The target was TsaE, the bacterial tRNA threonylcarbamoyladenosine biosynthesis protein.

Target sequence: MVLISKSPEDTIKIGRKFAHILFPNAIVALVGSLGSGKTVFVKGICQGLGITQEVTSPSFALMNVYQNHIVVFHFDFFRLNSLKEIADLGIEEFLFANGISVIEWAEKAKSFLGNDCIWVTIERLPEMEETSKENWRRIKIEGLPEHLKTRFEN

Starting minibinder sequence: MKISKPKISSEQLEKIIRFVLRLVKKHLKKYGDEEGARKMLKSFLEQLKKFYNGNSSFDIILPN

Modelled complex:
């Protein structure tokens, strides 16, 4: 499915709504360029899960862990340079540890993550000449089961 | 409002500890940076202490 966000606040709202259809061992794979809004979307997810901890990009941290009634494993592969390096971390332990995994720069491990992920691509829209749409984002969600897609759209 | 006990299970906490130890070992093996490895462990131990005092997040930081 494809959504349009017109501001960081709109991206947070979409993330908050998206969180309500997530489930234990869900894997959210985020794709987008630097500054596209991946961490803003994660803030939305965490808000929707009732998480009150500060959400920041773990780009230098590799992984942040947040908790409320469910645990969120927030990964960022920005500083990892190869699929082998990512695979050697052993992150698969967390993917099935009854939490929700949210992975920034997930395309670096696409073949490792497989088909059981929910892929979220956040892109700047092509800038039209003389438009003020610089804050607009296209949010594409793939791999969402149809019954969850229906709940999300309601 | 009083911060309640963290809800991370003992199994989840064990996985986090194992993950940190793997990162420390890889850093030491790849760079030979004993001080960096020690800083990673110290940082994690400080976060673990805060965890028992009600802090409910962990930040796993690679050394610079």
């Amino acid at each position: 499915m494809v959504l349009i966000s017109k501001s960081p606040e709109d991206t947070i709202k979409i993330g908050r709504k998206f969180a309500h259809i997530l489930f234990p061992n869900a894997i959210v794979a985020l794709v987008g360029s630097l500054g596209s809004g991946k961490t803003v979307f994660v803030k939305g997810i965490c808000q929707g899960l009732g998480i009150t901890q500060e959400v920041t990009s773990p780009s230098f941290a590799l992984m942040n862990v947040y908790q409320n009634h469910i645990v969120v494993f927030h990964f960022d592969f920005f500083r990892l340079n190869s699929l082998k390096e990512i695979a050697d971390l052993g992150i698969e332990e967390f993917l099935f540890a009854n939490g929700i995994s949210v992975i920034e720069w997930a395309e670096k491990a696409k073949s490792f993550l497989g088909n059981d992920c929910i892929w979220v691509t956040i892109e700047r829209l092509p800038e039209m000449e003389e438009t003020s749409k610089e804050n607009w984002r296209r949010i594409k969600i793939e791999g969402l089961p149809e019954h969850l897609k229906t709940r999300f759209e309601n | 409002m009083k911060i309640s006990k963290p809800k991370i299970s003992s199994e989840q906490l064990e996985k986090i500890i194992r993950f940190v130890l793997r990162l420390v070992k890889k850093h030491l093996k790849k760079y030979g940076d004993e001080e960096g490895a020690r800083k990673m462990l110290k940082s994690f131990l400080e976060q673990l202490k805060k965890f028992y005092n009600g802090n409910s997040s962990f930040d796993i930081i690679l050394p610079n």

All structures here were computed rather than measured, and every statement about binding is a prediction drawn from a modeled interface.

The first mutant combined the swaps S56P and F58L and ranked about level with the starting design, which remained the reference, the best design so far. In a binder loop, P56 gave up serine's hydrogen bonds to target Q53 but rested against that residue and formed a backbone hydrogen bond with target Q67. On the binder's strand, L58 kept phenylalanine's backbone pairing and side-chain contact with target V65.

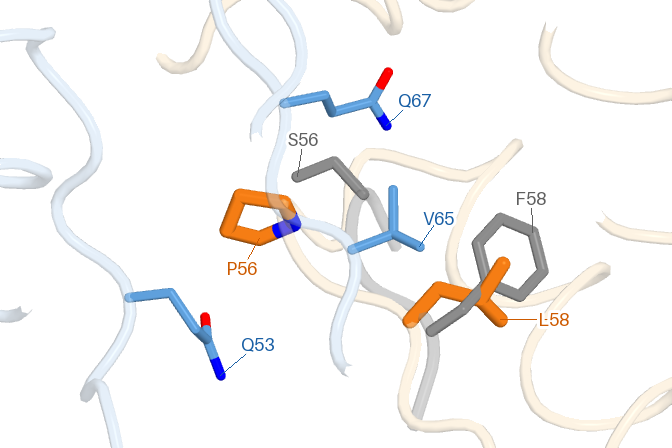
S56P and F58L near target Q53, V65 and Q67, with old side chains in gray, new ones in orange and target residues in blue. Dashes in these pictures mark polar contacts in a single prediction; the text goes by what most predictions agree on, which may be fewer bonds.

The mutant carrying I8T and L23M was predicted to weaken binding. In the reference, loop residue I8 lay against target V71 and hydrogen-bonded to target Q67 through its backbone, while L23, in the binder's first helix, touched target L62. The mutant could not be placed reliably, so its contacts offered no explanation. A more polar threonine may have suited V71 less well.

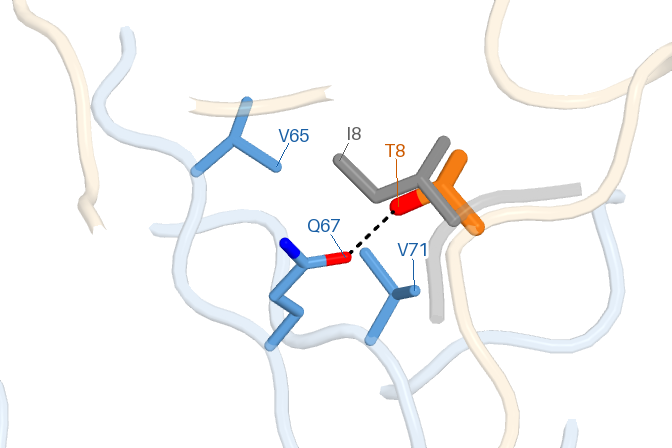
I8T beside target V65, Q67 and V71.

Pairing I8W with F19Y also ranked lower and left the binding pose uncertain. F19 had reached from the first helix into a hydrophobic patch of target L62, M63, L89 and F94. Tyrosine would bring a hydroxyl into that patch and tryptophan would add bulk beside target V71, so either swap could have been responsible.

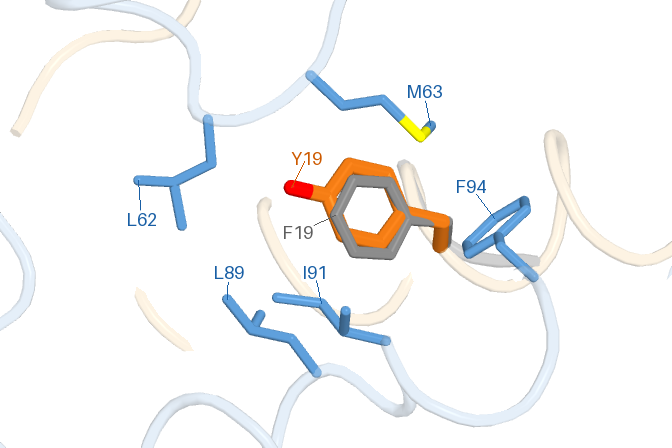
F19Y among target L62, M63, L89, I91 and F94.

With Q12E, K15S and F58G, predicted binding was far weaker. Q12 had touched target V71 and hydrogen-bonded to the backbone of A97, K15 had lain across target E93, F94 and A97, and F58 had covered target V65. No dependable pose emerged, but the swaps added negative charge, shortened a contacting side chain and put flexible glycine in a paired strand, all plausible costs.

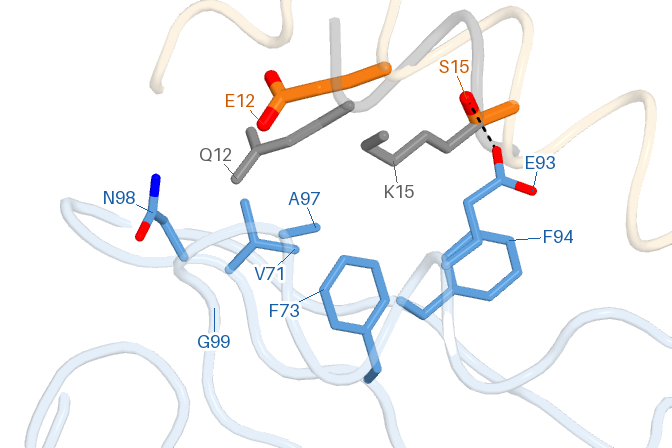
Q12E and K15S with target V71, F73, E93, F94, A97, N98 and G99.

The combination of I8V, K26R and F58L came out ahead in the prediction and became the reference. V8 and L58 preserved their predecessors' contacts with smaller hydrophobic side chains. In the first helix, R26 lost lysine's hydrogen bond to the backbone of target D88 and only grazed target E85, D88 and L89, while binder F19 gained a contact with target I91. These changes did not clearly account for the gain.

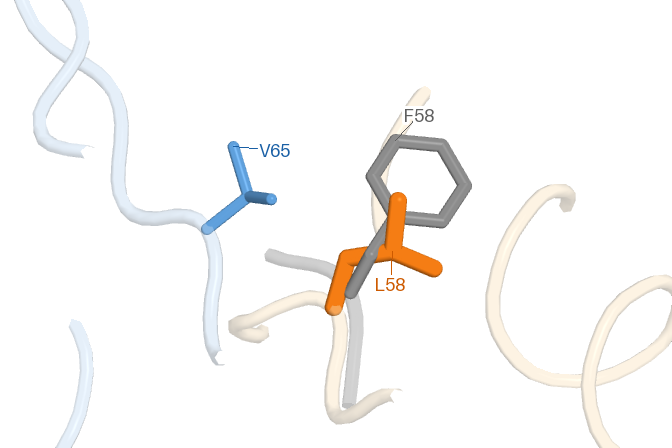
F58L next to target V65.

Adding F19L and D59T was predicted to boost binding, and both swaps were kept. L19 still met target L62, L89 and F94, though no longer M63 or I91. Around it, binder R22 and L23 reached target L89, and binder I16 traded target F73 for F94, suggesting that the smaller side chain let the helix settle differently. On the strand, T59 hydrogen-bonded to target N64, which aspartate had merely touched. Either swap could have supplied the benefit.

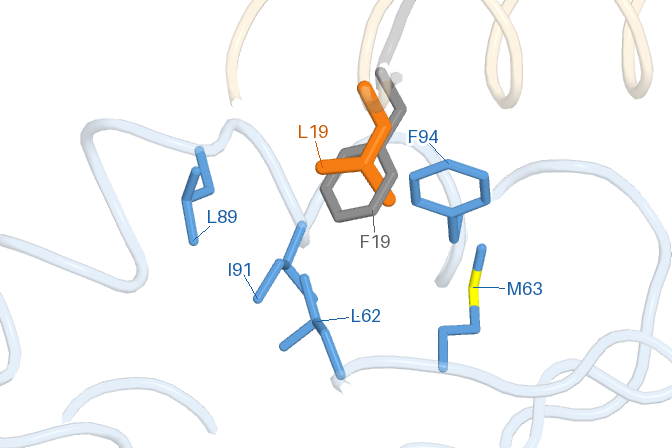
F19L among target L62, M63, L89, I91 and F94.

The mutant with V8S and L62F ranked far lower. S8 added a hydrogen bond to target Q67 but lost valine's contact with V71. Binder L62, in the loop after the strand, had nestled against target L62, R79 and L80, with its backbone hydrogen-bonded to R79. Phenylalanine kept target L62 but exchanged R79 and L80 for E85 and L89, perhaps because its ring did not fit where leucine had.

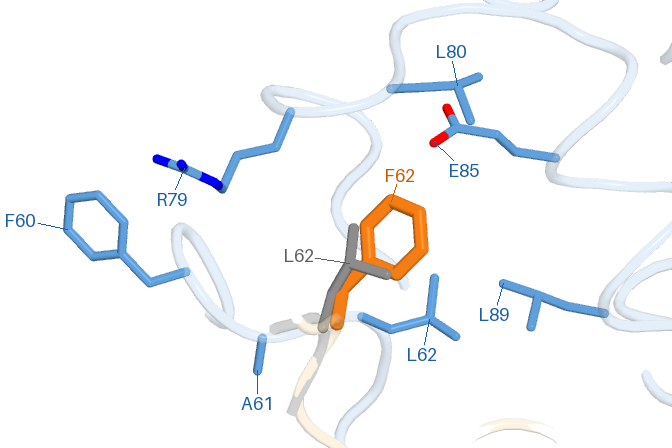
Binder L62F with target F60, A61, L62, R79, L80, E85 and L89.

Q12I together with I16W was predicted to diminish binding greatly. I12 retained target F73 but lost V71 and, lacking an amide, the hydrogen bond to the backbone of A97. One helical turn along, W16 kept target F94 but left V65. Binder L19 and F51 lost contacts too, as though the large indole had pushed the surfaces apart.

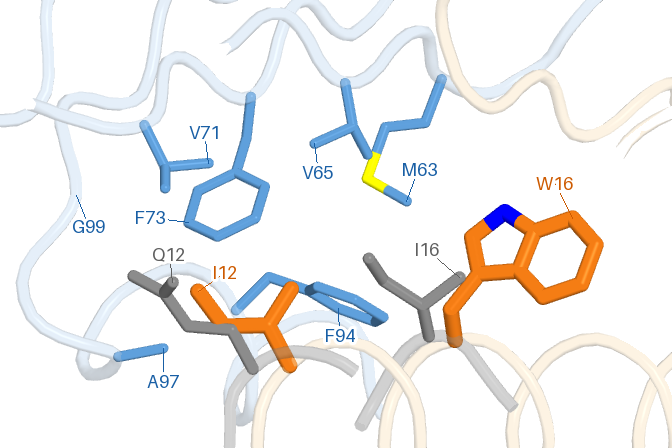
Q12I and I16W with target M63, V65, V71, F73, F94, A97 and G99.

Predicted binding was stronger with P6S and K15V, and this mutant became the reference. Loop residue P6 had only brushed target Q67, whereas serine hydrogen-bonded to it, although binder V8 lost its own bond there. V15 stayed against target E93 and F94 but left A97. Binder Q12 now touched A97 and added a hydrogen bond to the backbone of target N98, while binder I16 regained target F73. The shorter side chain at 15 may have made room for this, but it was not tested alone.

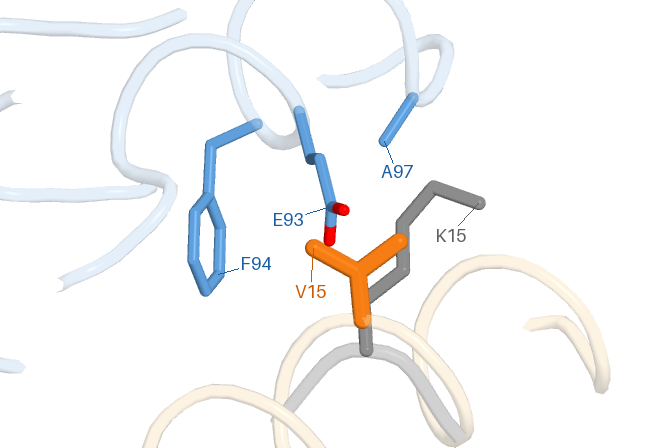
K15V beside target E93, F94 and A97.

The swaps L19I and L62I came out far behind in the prediction. I19 touched the same target residues as leucine, although binder Q12 and I16 both lost target F73. I62 kept target L62 but lost R79 and L80, including the backbone hydrogen bond. Isoleucine is as hydrophobic as leucine but branches nearer the backbone, so shape probably mattered at one or both sites.

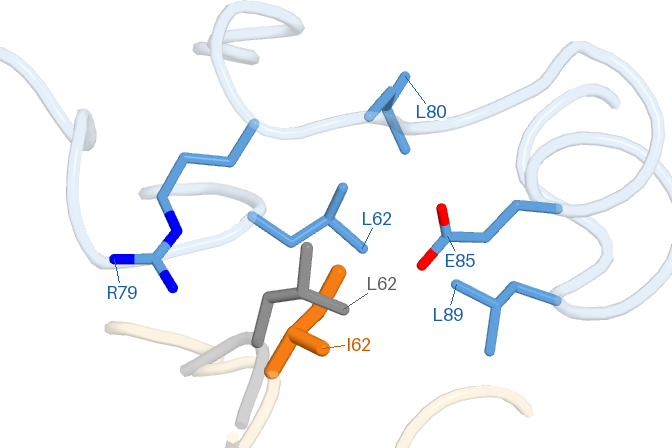
Binder L62I with target L62, R79, L80, E85 and L89.

N55A with S56P left predicted binding essentially unchanged, and neither swap was retained. Both loop residues had made only glancing contact with target Q53. In the mutant, both hydrogen-bonded to target Q67 through the backbone, and P56 also engaged Q53, while binder L58 lost its side-chain contact with target V65. Extra hydrogen bonds in this loop thus brought no net gain.

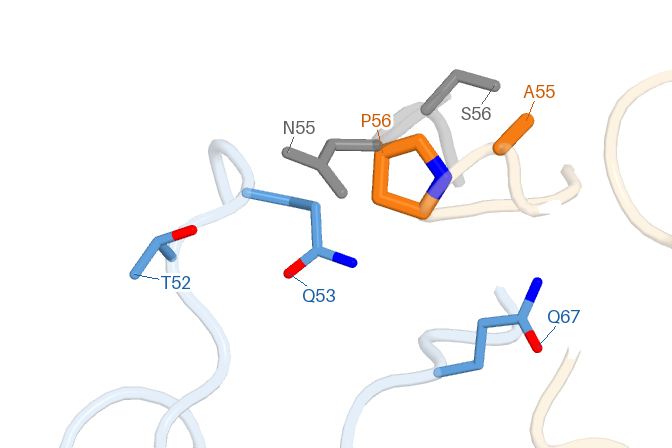
S56P and N55A near target T52, Q53 and Q67.

The mutant bearing L19E and S56D was predicted to weaken binding sharply. E19 lost leucine's contacts with target L62 and L89 and, while still touching F94, put its carboxylate close to target E93. D56, much like serine, only skimmed the target. Lost hydrophobic contact and repulsion between like charges made position 19 the likelier cause.

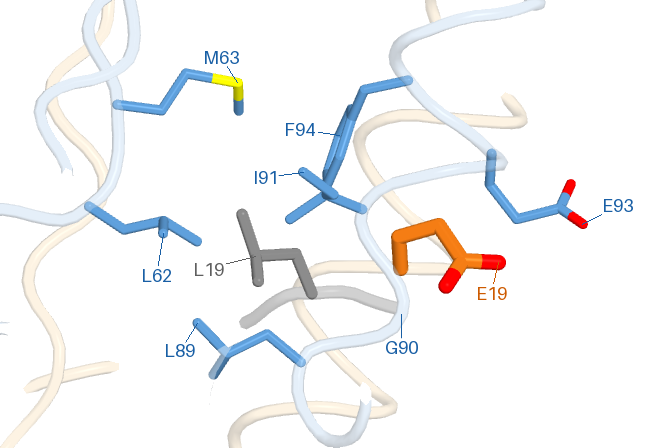
L19E among target L62, M63, L89, G90, I91, E93 and F94.

A mutant combining I16L, H27Y and I61P ranked lower. I16 had spanned target V65, F73 and F94, but leucine reached only F94. Neither histidine nor tyrosine at helix position 27 made steady contact. On the strand, I61 had rested against target A61, which proline scarcely reached. New backbone hydrogen bonds from binder V8, N55 and S56 apparently did not compensate.

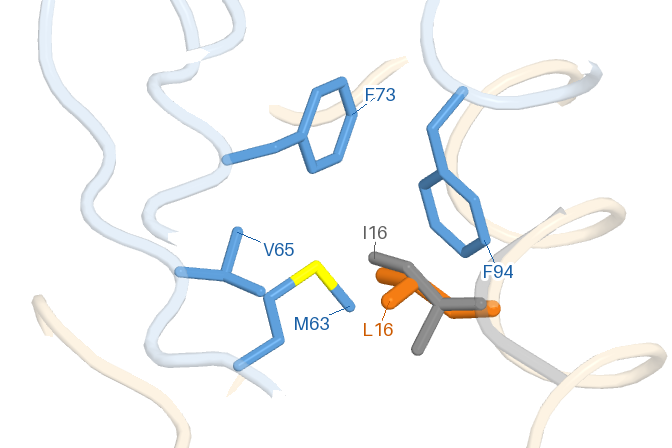
I16L with target M63, V65, F73 and F94.

When I16L was paired with F51I, predicted binding was much weaker. L16 again lost target V65 and F73. F51, in the binder's second helix, had covered target V65 and Q67 and made a backbone hydrogen bond to Q67, whereas isoleucine kept only V65. Both swaps thinned the contacts in the same region, so their costs may have added up.

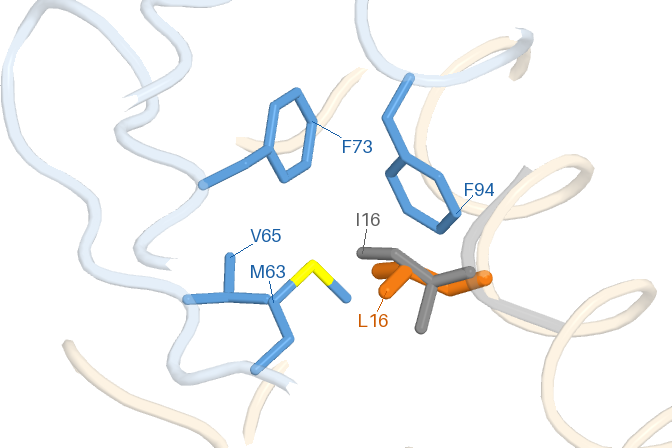
I16L beside target M63, V65, F73 and F94.

I16T with L23P ranked far below the reference, and no reliable pose was found. Threonine would place a hydroxyl where I16 had met hydrophobic target V65, F73 and F94. Proline would give up leucine's reach to target L62 and L89 and, lacking a backbone NH, could disrupt the first helix.

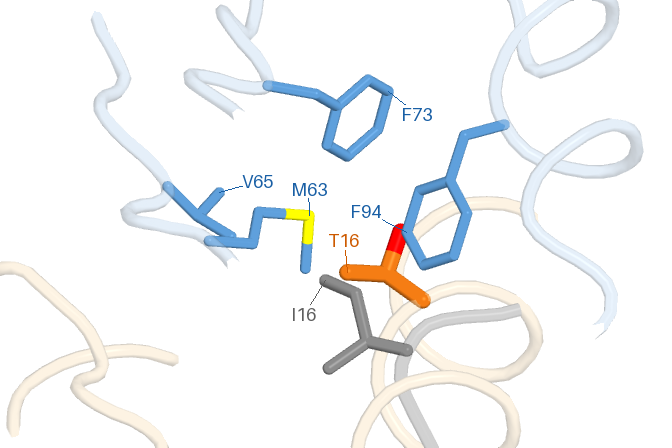
I16T with target M63, V65, F73 and F94, the mutant laid onto the reference's pose.

The pair L58F and L62N was predicted to diminish binding. Restoring F58 preserved the strand's contacts with target V65. N62 hydrogen-bonded to target E85 but abandoned target L62, R79 and L80, and binder N64 lost its hydrogen bond to R79 as well. Like phenylalanine and isoleucine before it, asparagine failed to hold R79 and L80, suggesting that leucine anchored this loop.

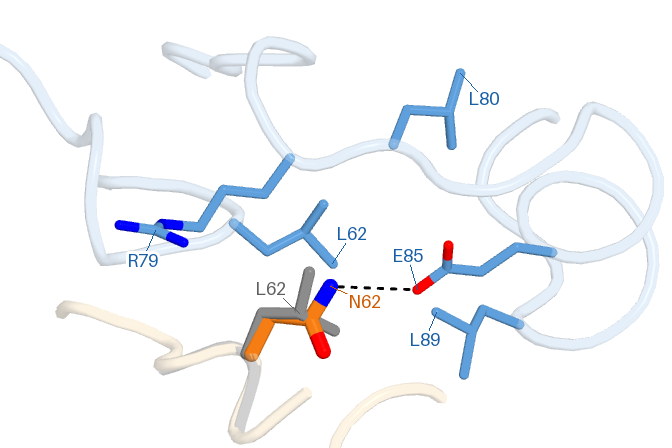
Binder L62N with target L62, R79, L80, E85 and L89.

Together, F51I, S56P and N64Q came out behind in the prediction. I51 touched target Q67 but lost the hydrogen bond to it and the contact with V65. P56 again engaged target Q53 and Q67, while the longer Q64 lost asparagine's hydrogen bond to target R79. Since S56P had appeared in mutants with level rankings, the other swaps were the likelier causes.

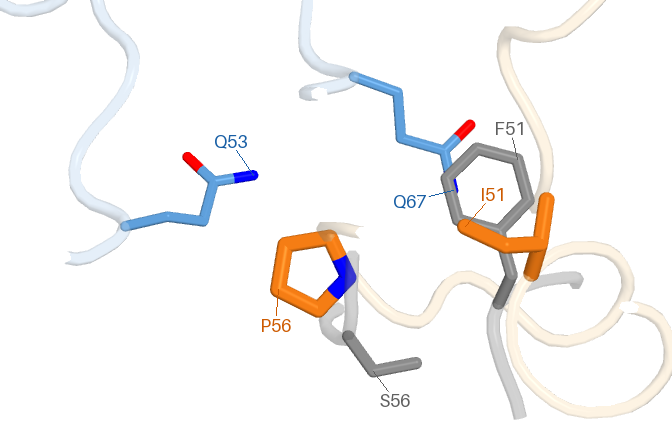
S56P and F51I near target Q53 and Q67, the reference binder laid onto the mutant's pose.

With K7N and V24A, the ranking stayed about the same, and the reference was kept. Loop residue K7 had made a backbone hydrogen bond to target Q67 and touched N68, and asparagine only grazed them. Helix position 24 had no steady target contact as either valine or alanine. The K7 contacts therefore seemed to contribute little.

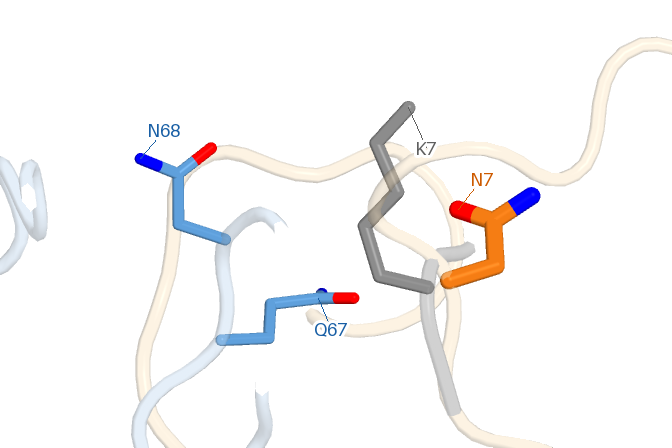
K7N beside target Q67 and N68.

The best design overall carried P6S, I8V, K15V, F19L, K26R, F58L and D59T. It ranked far higher than the starting design, and its interface was modeled with confidence.

Its sequence was: MKISKSKVSSEQLEVIIRLVLRLVKRHLKKYGDEEGARKMLKSFLEQLKKFYNGNSSLTIILPN

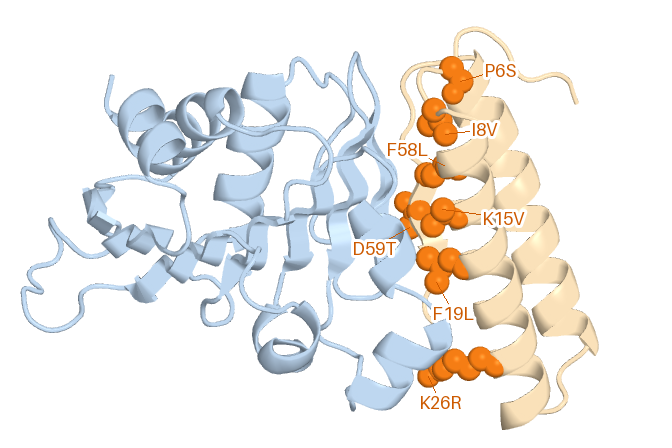
The whole final complex, with the target in pale blue, the binder in pale orange and the side chains that differ from the start as orange spheres.

The predictions favored a binder that covered TsaE's hydrophobic patch with closely fitting aliphatic side chains, although swaps always came in groups and preferences at single positions remain inferences. On the first helix, these were I16 against target V65, F73 and F94, L19 and L23 against target L62 and L89, and V15 beside target F94. Binder Q12 supplied an amide for the backbone of target A97 and N98. Along the acidic rim, binder R18 and R22 formed salt bridges with target E93, and R26 with target E85.

The predictions also favored a binder strand, L58 to I61, paired with the target's L62 to V65 strand, with T59 hydrogen-bonded to target N64. On one side, aromatic binder F51 covered target V65 and Q67, and binder S6 offered Q67 a hydroxyl. On the other, binder L62 fitted against target L62, R79 and L80, and binder N64 hydrogen-bonded to R79. Binder positions 7, 24, 55 and 56 appeared more tolerant.

The swaps to avoid, by these predictions, were an acid at binder position 19 near target E93, polar or very bulky residues at 8 and 16, glycine at 58, and proline at 23 or 61. Every mutant that replaced binder Q12, I16, L23, F51 or L62 ranked lower, even when leucine and isoleucine were simply exchanged, suggesting that this target rewards side-chain shape as well as hydrophobicity.